Engineer: A site with exposed hydrocarbon beside charged and polar side chains asks a nanobody to cover the grease without stranding the polar groups. Our target is a bacterial cytoplasmic protein.

Target: MTNDPLSPDHGFMLDLVHTRMPFGRYAGRRLIDLPEPYLVWFAGQGFPEGRLGRMLQSVYEIKVNGLEHLLEPLRNVKKE

Starting nanobody: QVQLQESGGGLVQAGGSLRLSCAASGTISSVETWGWYRQAPGKEREFVAAINLIGIASYADSVKGRFTISRDNAKNTVYLQMNSLKPEDTAVYYCAVLTYVESRDRLSVYWGQGTQVTVSS

Analyst: Numbering runs sequentially along each chain, not by an antibody scheme. Every structure and binding effect here is computed rather than measured.

Engineer: Is R106Y, in the binder's CDR3, likely to strengthen binding?

Analyst: No, it probably weakens it greatly. Arginine lies against the target's R54 and hydrogen-bonds to its Q57. With tyrosine, no reliable pose emerges, suggesting that a rigid ring substitutes poorly for a flexible donor.

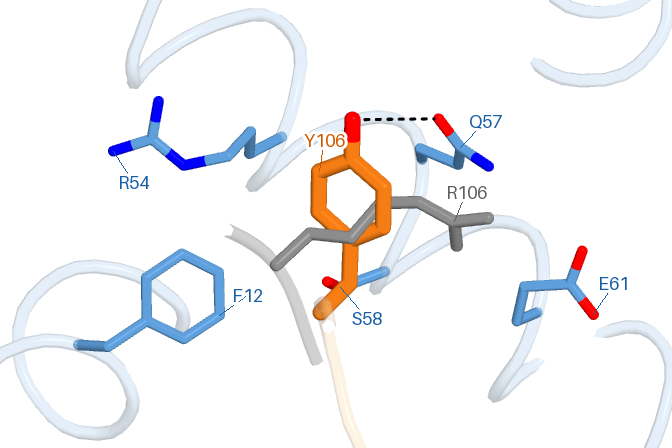
R106Y beside target R54, Q57 and E61, with the old side chain gray, the new orange and the target blue. These views use one predicted model apiece and draw its polar contacts as dashes; only those that persist from model to model count as bonds in the text.

Engineer: What's the binding outcome of L98I, R104Q and R106Y together in CDR3?

Analyst: A predicted reduction. I98 keeps the target's I62, L67 and L70 but loses M13. Q104 makes a backbone hydrogen bond to target R54, while Y106 gives up Q57. The drop is milder than with R106Y alone, though which companion softens it is unclear.

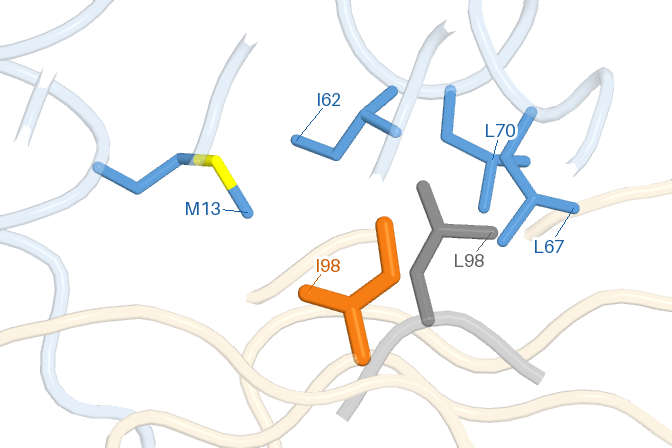
L98I with target M13, I62, L67 and L70.

Engineer: With R104Y, L107W and V109M in CDR3, is binding tightened or loosened?

Analyst: Loosened, by the look of the prediction. L107 normally sits against target F12, M13 and S58, and V109 against E61, N65 and L67. The bulkier replacements may crowd the interface, but there is no dependable pose to confirm it.

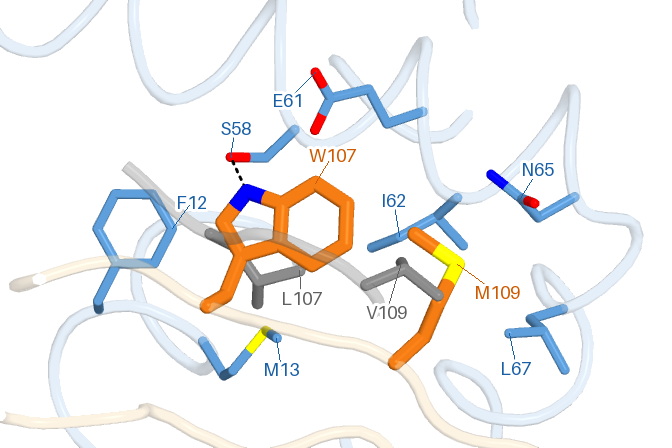
L107W and V109M near target F12, M13, S58, E61 and L67.

Engineer: Relative to the baseline, is the CDR3 variant Y100S a tighter or looser binder?

Analyst: Looser, as modelled. Tyrosine rests on the target's F12; serine finds no lasting partner, and the pose shifts. Nonpolar cover for F12 seems useful.

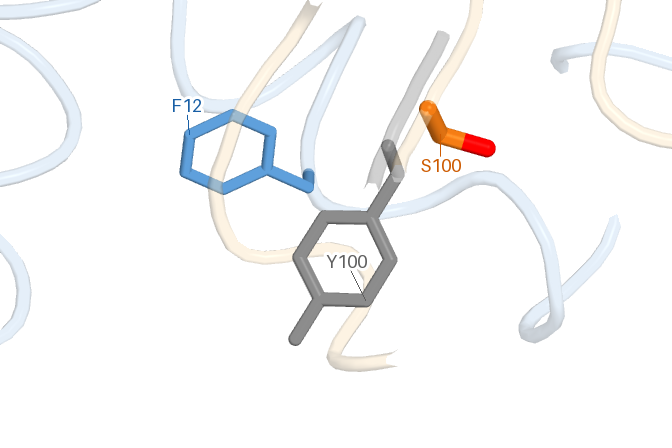
Y100S beside target F12.

Engineer: With A50L and S58R in CDR2, plus R106E, does the binder hold on as well as before?

Analyst: No, it is predicted to hold far less well. The binder's A50 and S58 only graze the target, whereas R106 engages Q57. Glutamate near the target's E61 could be repelled, but the pose is uncertain and no mutation is isolated.

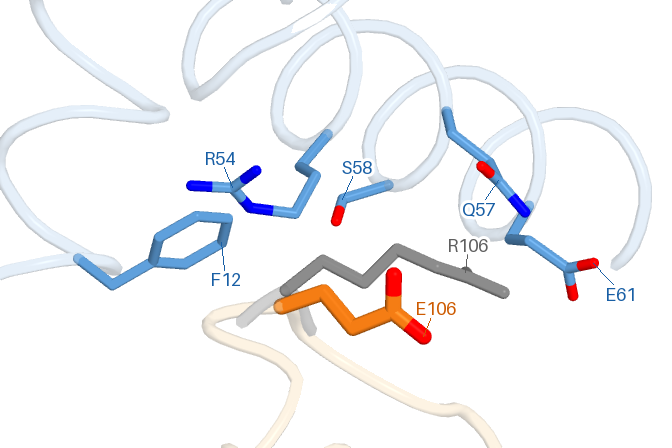
R106E near target R54, Q57 and E61.

Engineer: What is the expected outcome of L98F, L107P and S108N in CDR3?

Analyst: Probably much diminished binding, with no trustworthy pose. Proline lacks a backbone NH and may disrupt L107's hydrogen bond to target S58. Phenylalanine might also crowd L98's place among target M13, I62, L67 and L70.

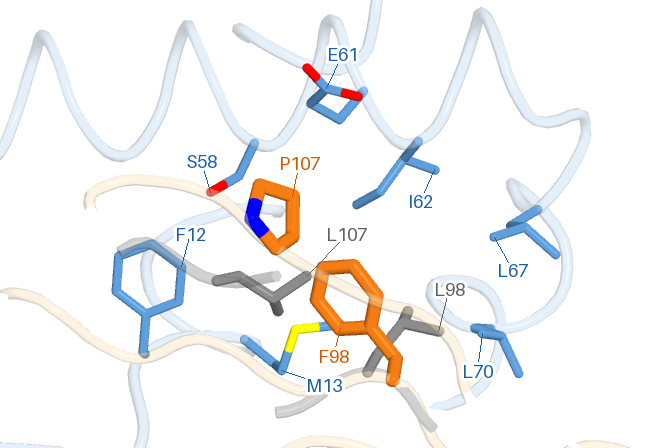
L98F and L107P near target F12, M13, S58, I62 and L67.

Engineer: Are T33I in CDR1, with L53W and I56D in CDR2, likely to strengthen binding?

Analyst: Yes, likely, and this design becomes the baseline. L53 had no stable contact, whereas tryptophan spreads across the target's H10, M13, L14 and L74. I33 keeps target L70 but loses M13, and D56 retreats from P73. The new ring is a plausible cause, though this design cannot separate the mutations.

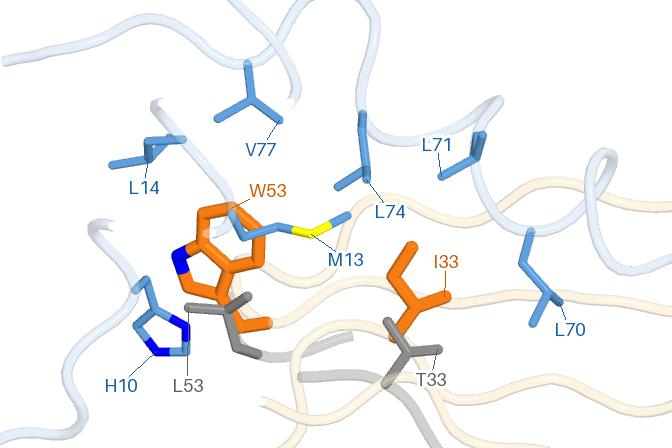
L53W and T33I with target H10, M13, L14, L70 and L74.

Engineer: What's the binding outcome of I33L, S58G and L107W?

Analyst: A computed reduction. L33 adds target L74, and G58 merely brushes P73. W107 keeps leucine's neighbours, but the backbone hydrogen bond to target S58 gives way to a side-chain one. The binder's Y100 also leaves F12, perhaps displaced by the bulk.

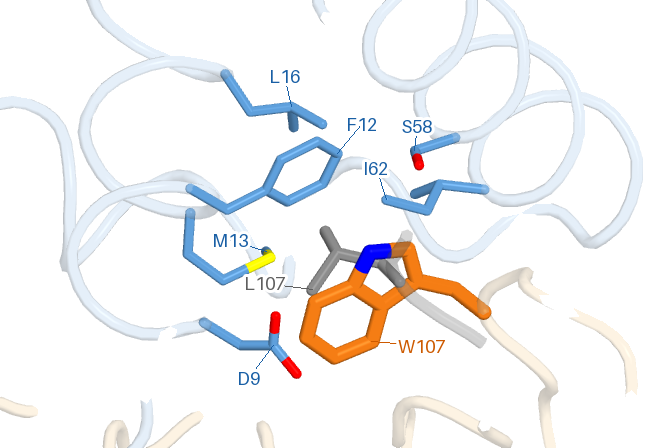
L107W with target F12, M13 and S58.

Engineer: With W53S alone, is binding tightened or loosened?

Analyst: Loosened, by the look of the model. Serine gives up all of tryptophan's contacts with target H10, M13, L14 and L74. This isolates the position, and suggests that covering that patch matters.

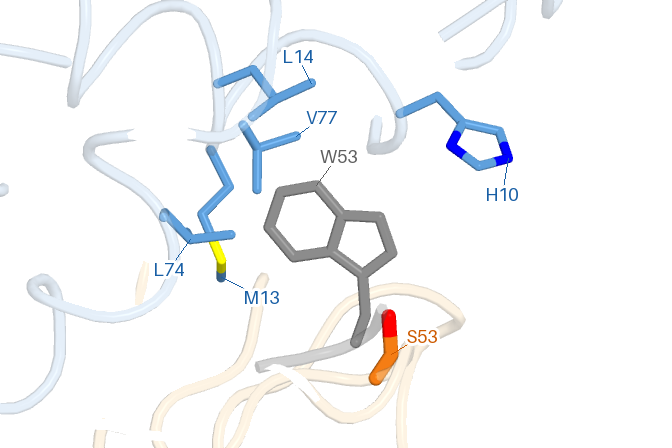
W53S near target H10, M13, L14 and L74.

Engineer: Is the design with S30R in CDR1, I54S in CDR2 and Y100V tighter or looser?

Analyst: Neither; predicted affinity roughly matches the baseline, which stays. R30 preserves the hydrogen bond to the target's D9 backbone and adds H10, while S54 loses only a glancing touch on V77. V100 covers target F12 and M13, so that position may need nonpolar surface more than a ring.

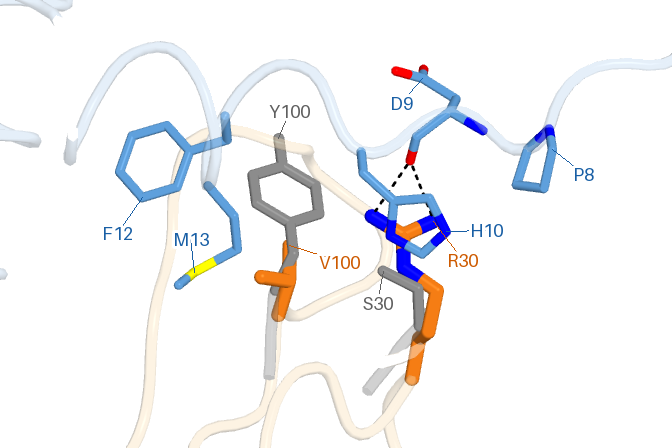
S30R and Y100V with target D9, H10, F12 and M13.

Engineer: With V31T in CDR1, W53L and D56L, does the binder hold on as well?

Analyst: No, it is expected to hold less well. Of tryptophan's target partners, L53 keeps only H10, while T31 and L56 offer little contact. Leucine seems too small to span the patch.

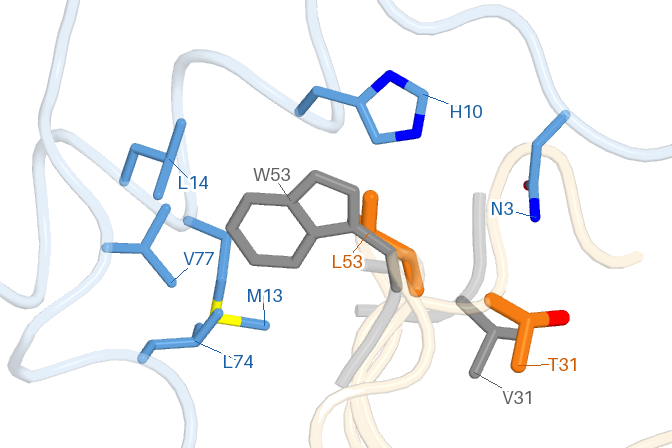
W53L and V31T near target H10, M13, L14 and L74.

Engineer: What is the expected outcome of S30R, D56Y and L98V?

Analyst: Probably unchanged binding, so the baseline stands. R30 retains the bond to target D9, Y56 settles on P73, and the shorter V98 loses I62. Gain and loss may cancel.

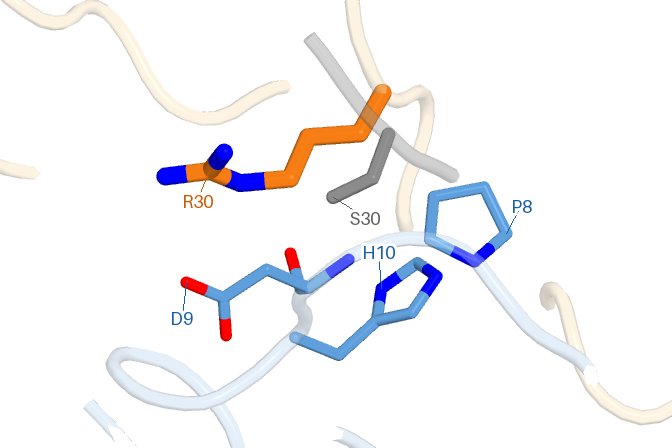
S30R beside target P8, D9 and H10.

Engineer: Is L107V likely to strengthen binding?

Analyst: Yes, likely, and it is carried forward. Valine keeps target F12, M13 and the backbone bond to S58. Nearby, the binder's A96, L98 and V109 gain target L67, L71 and I62, respectively. The smaller side chain may let the loop seat more closely.

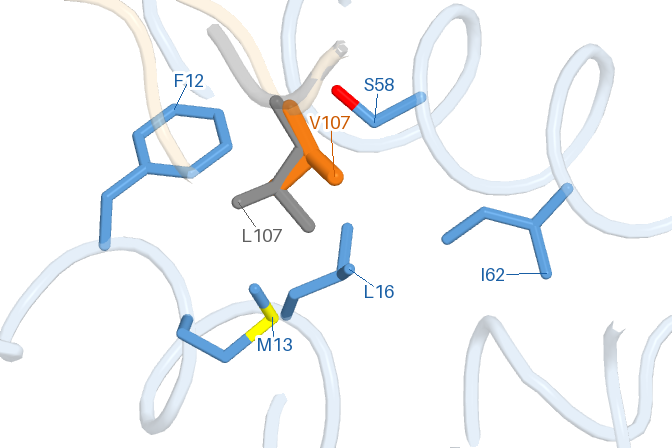
L107V with target F12, M13, S58 and I62.

Engineer: What's the binding outcome of W53F, with T99F and V109S in CDR3?

Analyst: A modelled reduction. F53 retains tryptophan's partners, and F99 makes no steady contact. S109 trades valine's packing against target E61, I62, N65 and L67 for a hydrogen bond to N65. That lost packing is a plausible but unproven cause.

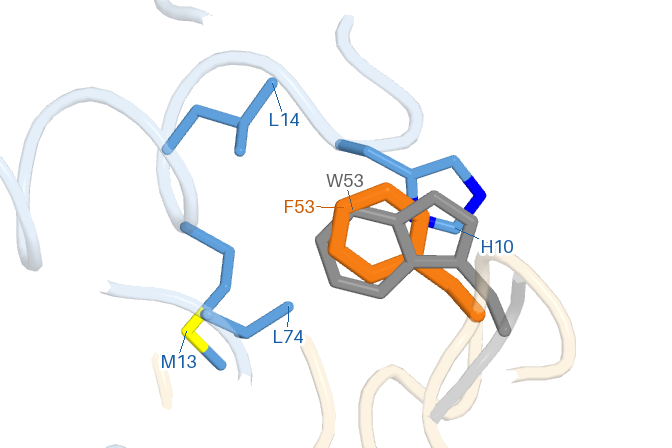
W53F with target H10, M13, L14 and L74.

Engineer: With G35N in CDR1, D56T, and D105Q in CDR3, is binding tightened or loosened?

Analyst: Tightened, by the look of the prediction, making a new baseline. N35 fills space against target L70, while T56 stays peripheral. Q105 replaces a salt bridge to target R54 with a backbone hydrogen bond, and the binder's R106 gains F12 and R54. The salt bridge appears dispensable here, though no single mutation can take the credit.

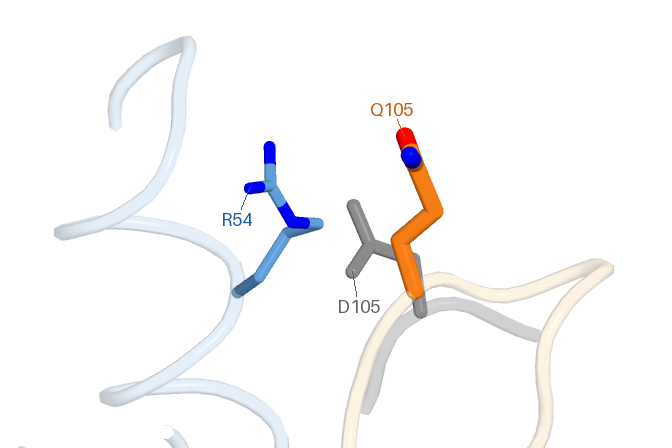
D105Q beside target R54.

Engineer: Is the R104L variant tighter or looser?

Analyst: Neither; computed affinity is about the same, and R104 stays. Both side chains only skim the target's R54. The binder's S108 gains a hydrogen bond to target E61 as R106 loses its bond to Q57.

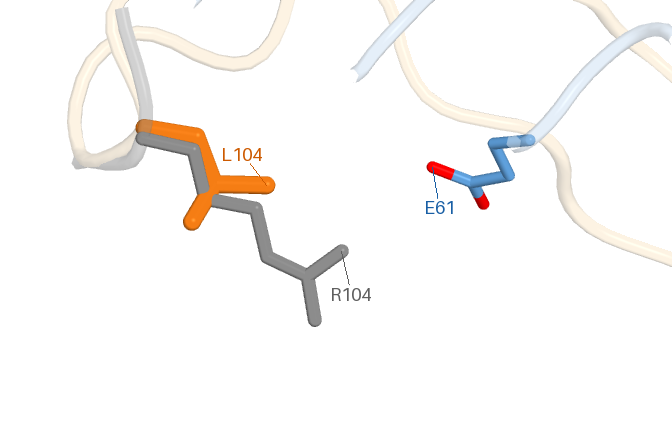
R104L near target E61.

Engineer: With A50I, Q105V and S108N, does the binder still hold on as well?

Analyst: No, it is predicted to hold far less well. I50 reaches target P73 and L74, V105 loses the backbone bond to R54, and N108 finds no partner. The pose shifts, and the binder's I33 and N35 leave target L70. Extra bulk at position 50 may be levering them away.

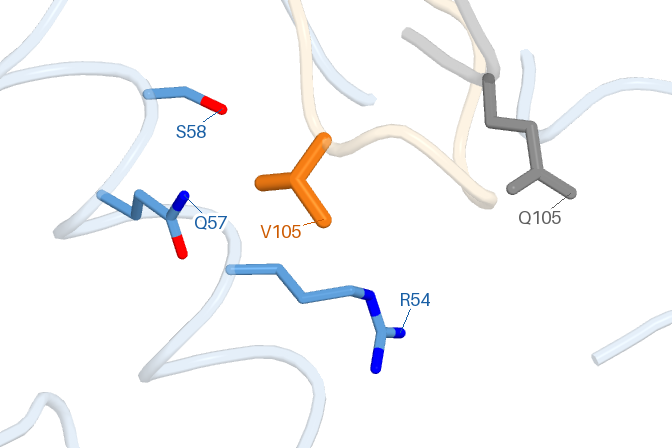
Q105V near target R54, Q57 and S58, with the old binder laid onto the new pose.

Engineer: Which design comes out best overall?

Analyst: The one carrying T33I, G35N, L53W, I56T, D105Q and L107V. Its modelled interface is confident, and its predicted binding is far better than the start's.

Final nanobody: QVQLQESGGGLVQAGGSLRLSCAASGTISSVEIWNWYRQAPGKEREFVAAINWIGTASYADSVKGRFTISRDNAKNTVYLQMNSLKPEDTAVYYCAVLTYVESRQRVSVYWGQGTQVTVSS

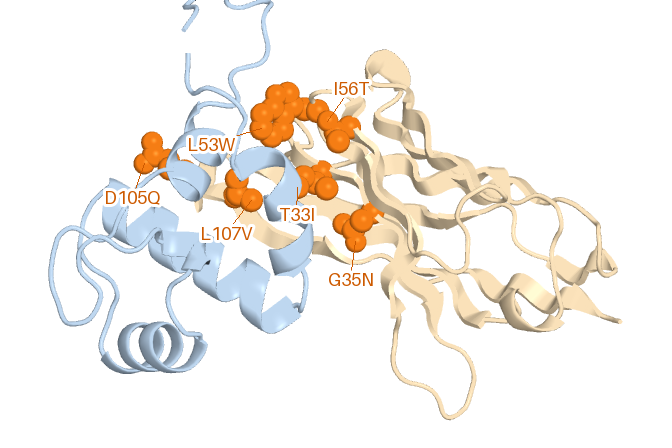
The final complex, target pale blue and binder pale orange, with side chains that differ from the start as orange spheres.

Engineer: What does this target want from a binder?

Analyst: The predictions favor a broad aromatic at binder position 53, over target H10, M13, L14 and L74. They favor compact valines at 107 and 109, a nonpolar side chain at 100 against target F12, and arginine at 106 reaching Q57 and E61. Backbone hydrogen bonds from binder 105, 107 and 109 to target R54, S58 and E61 secure CDR3 in the model. The binder's I33, N35 and framework Y37, F47 and W111 cover the target's stretch from N65 to L70.

They argue against serine at 53 or 100 and tyrosine at 106. On the weaker evidence of combined mutations, they also disfavor tryptophan or proline at 107, glutamate at 106 and added bulk at 50. Binder positions 30, 56 and 104 appear more forgiving.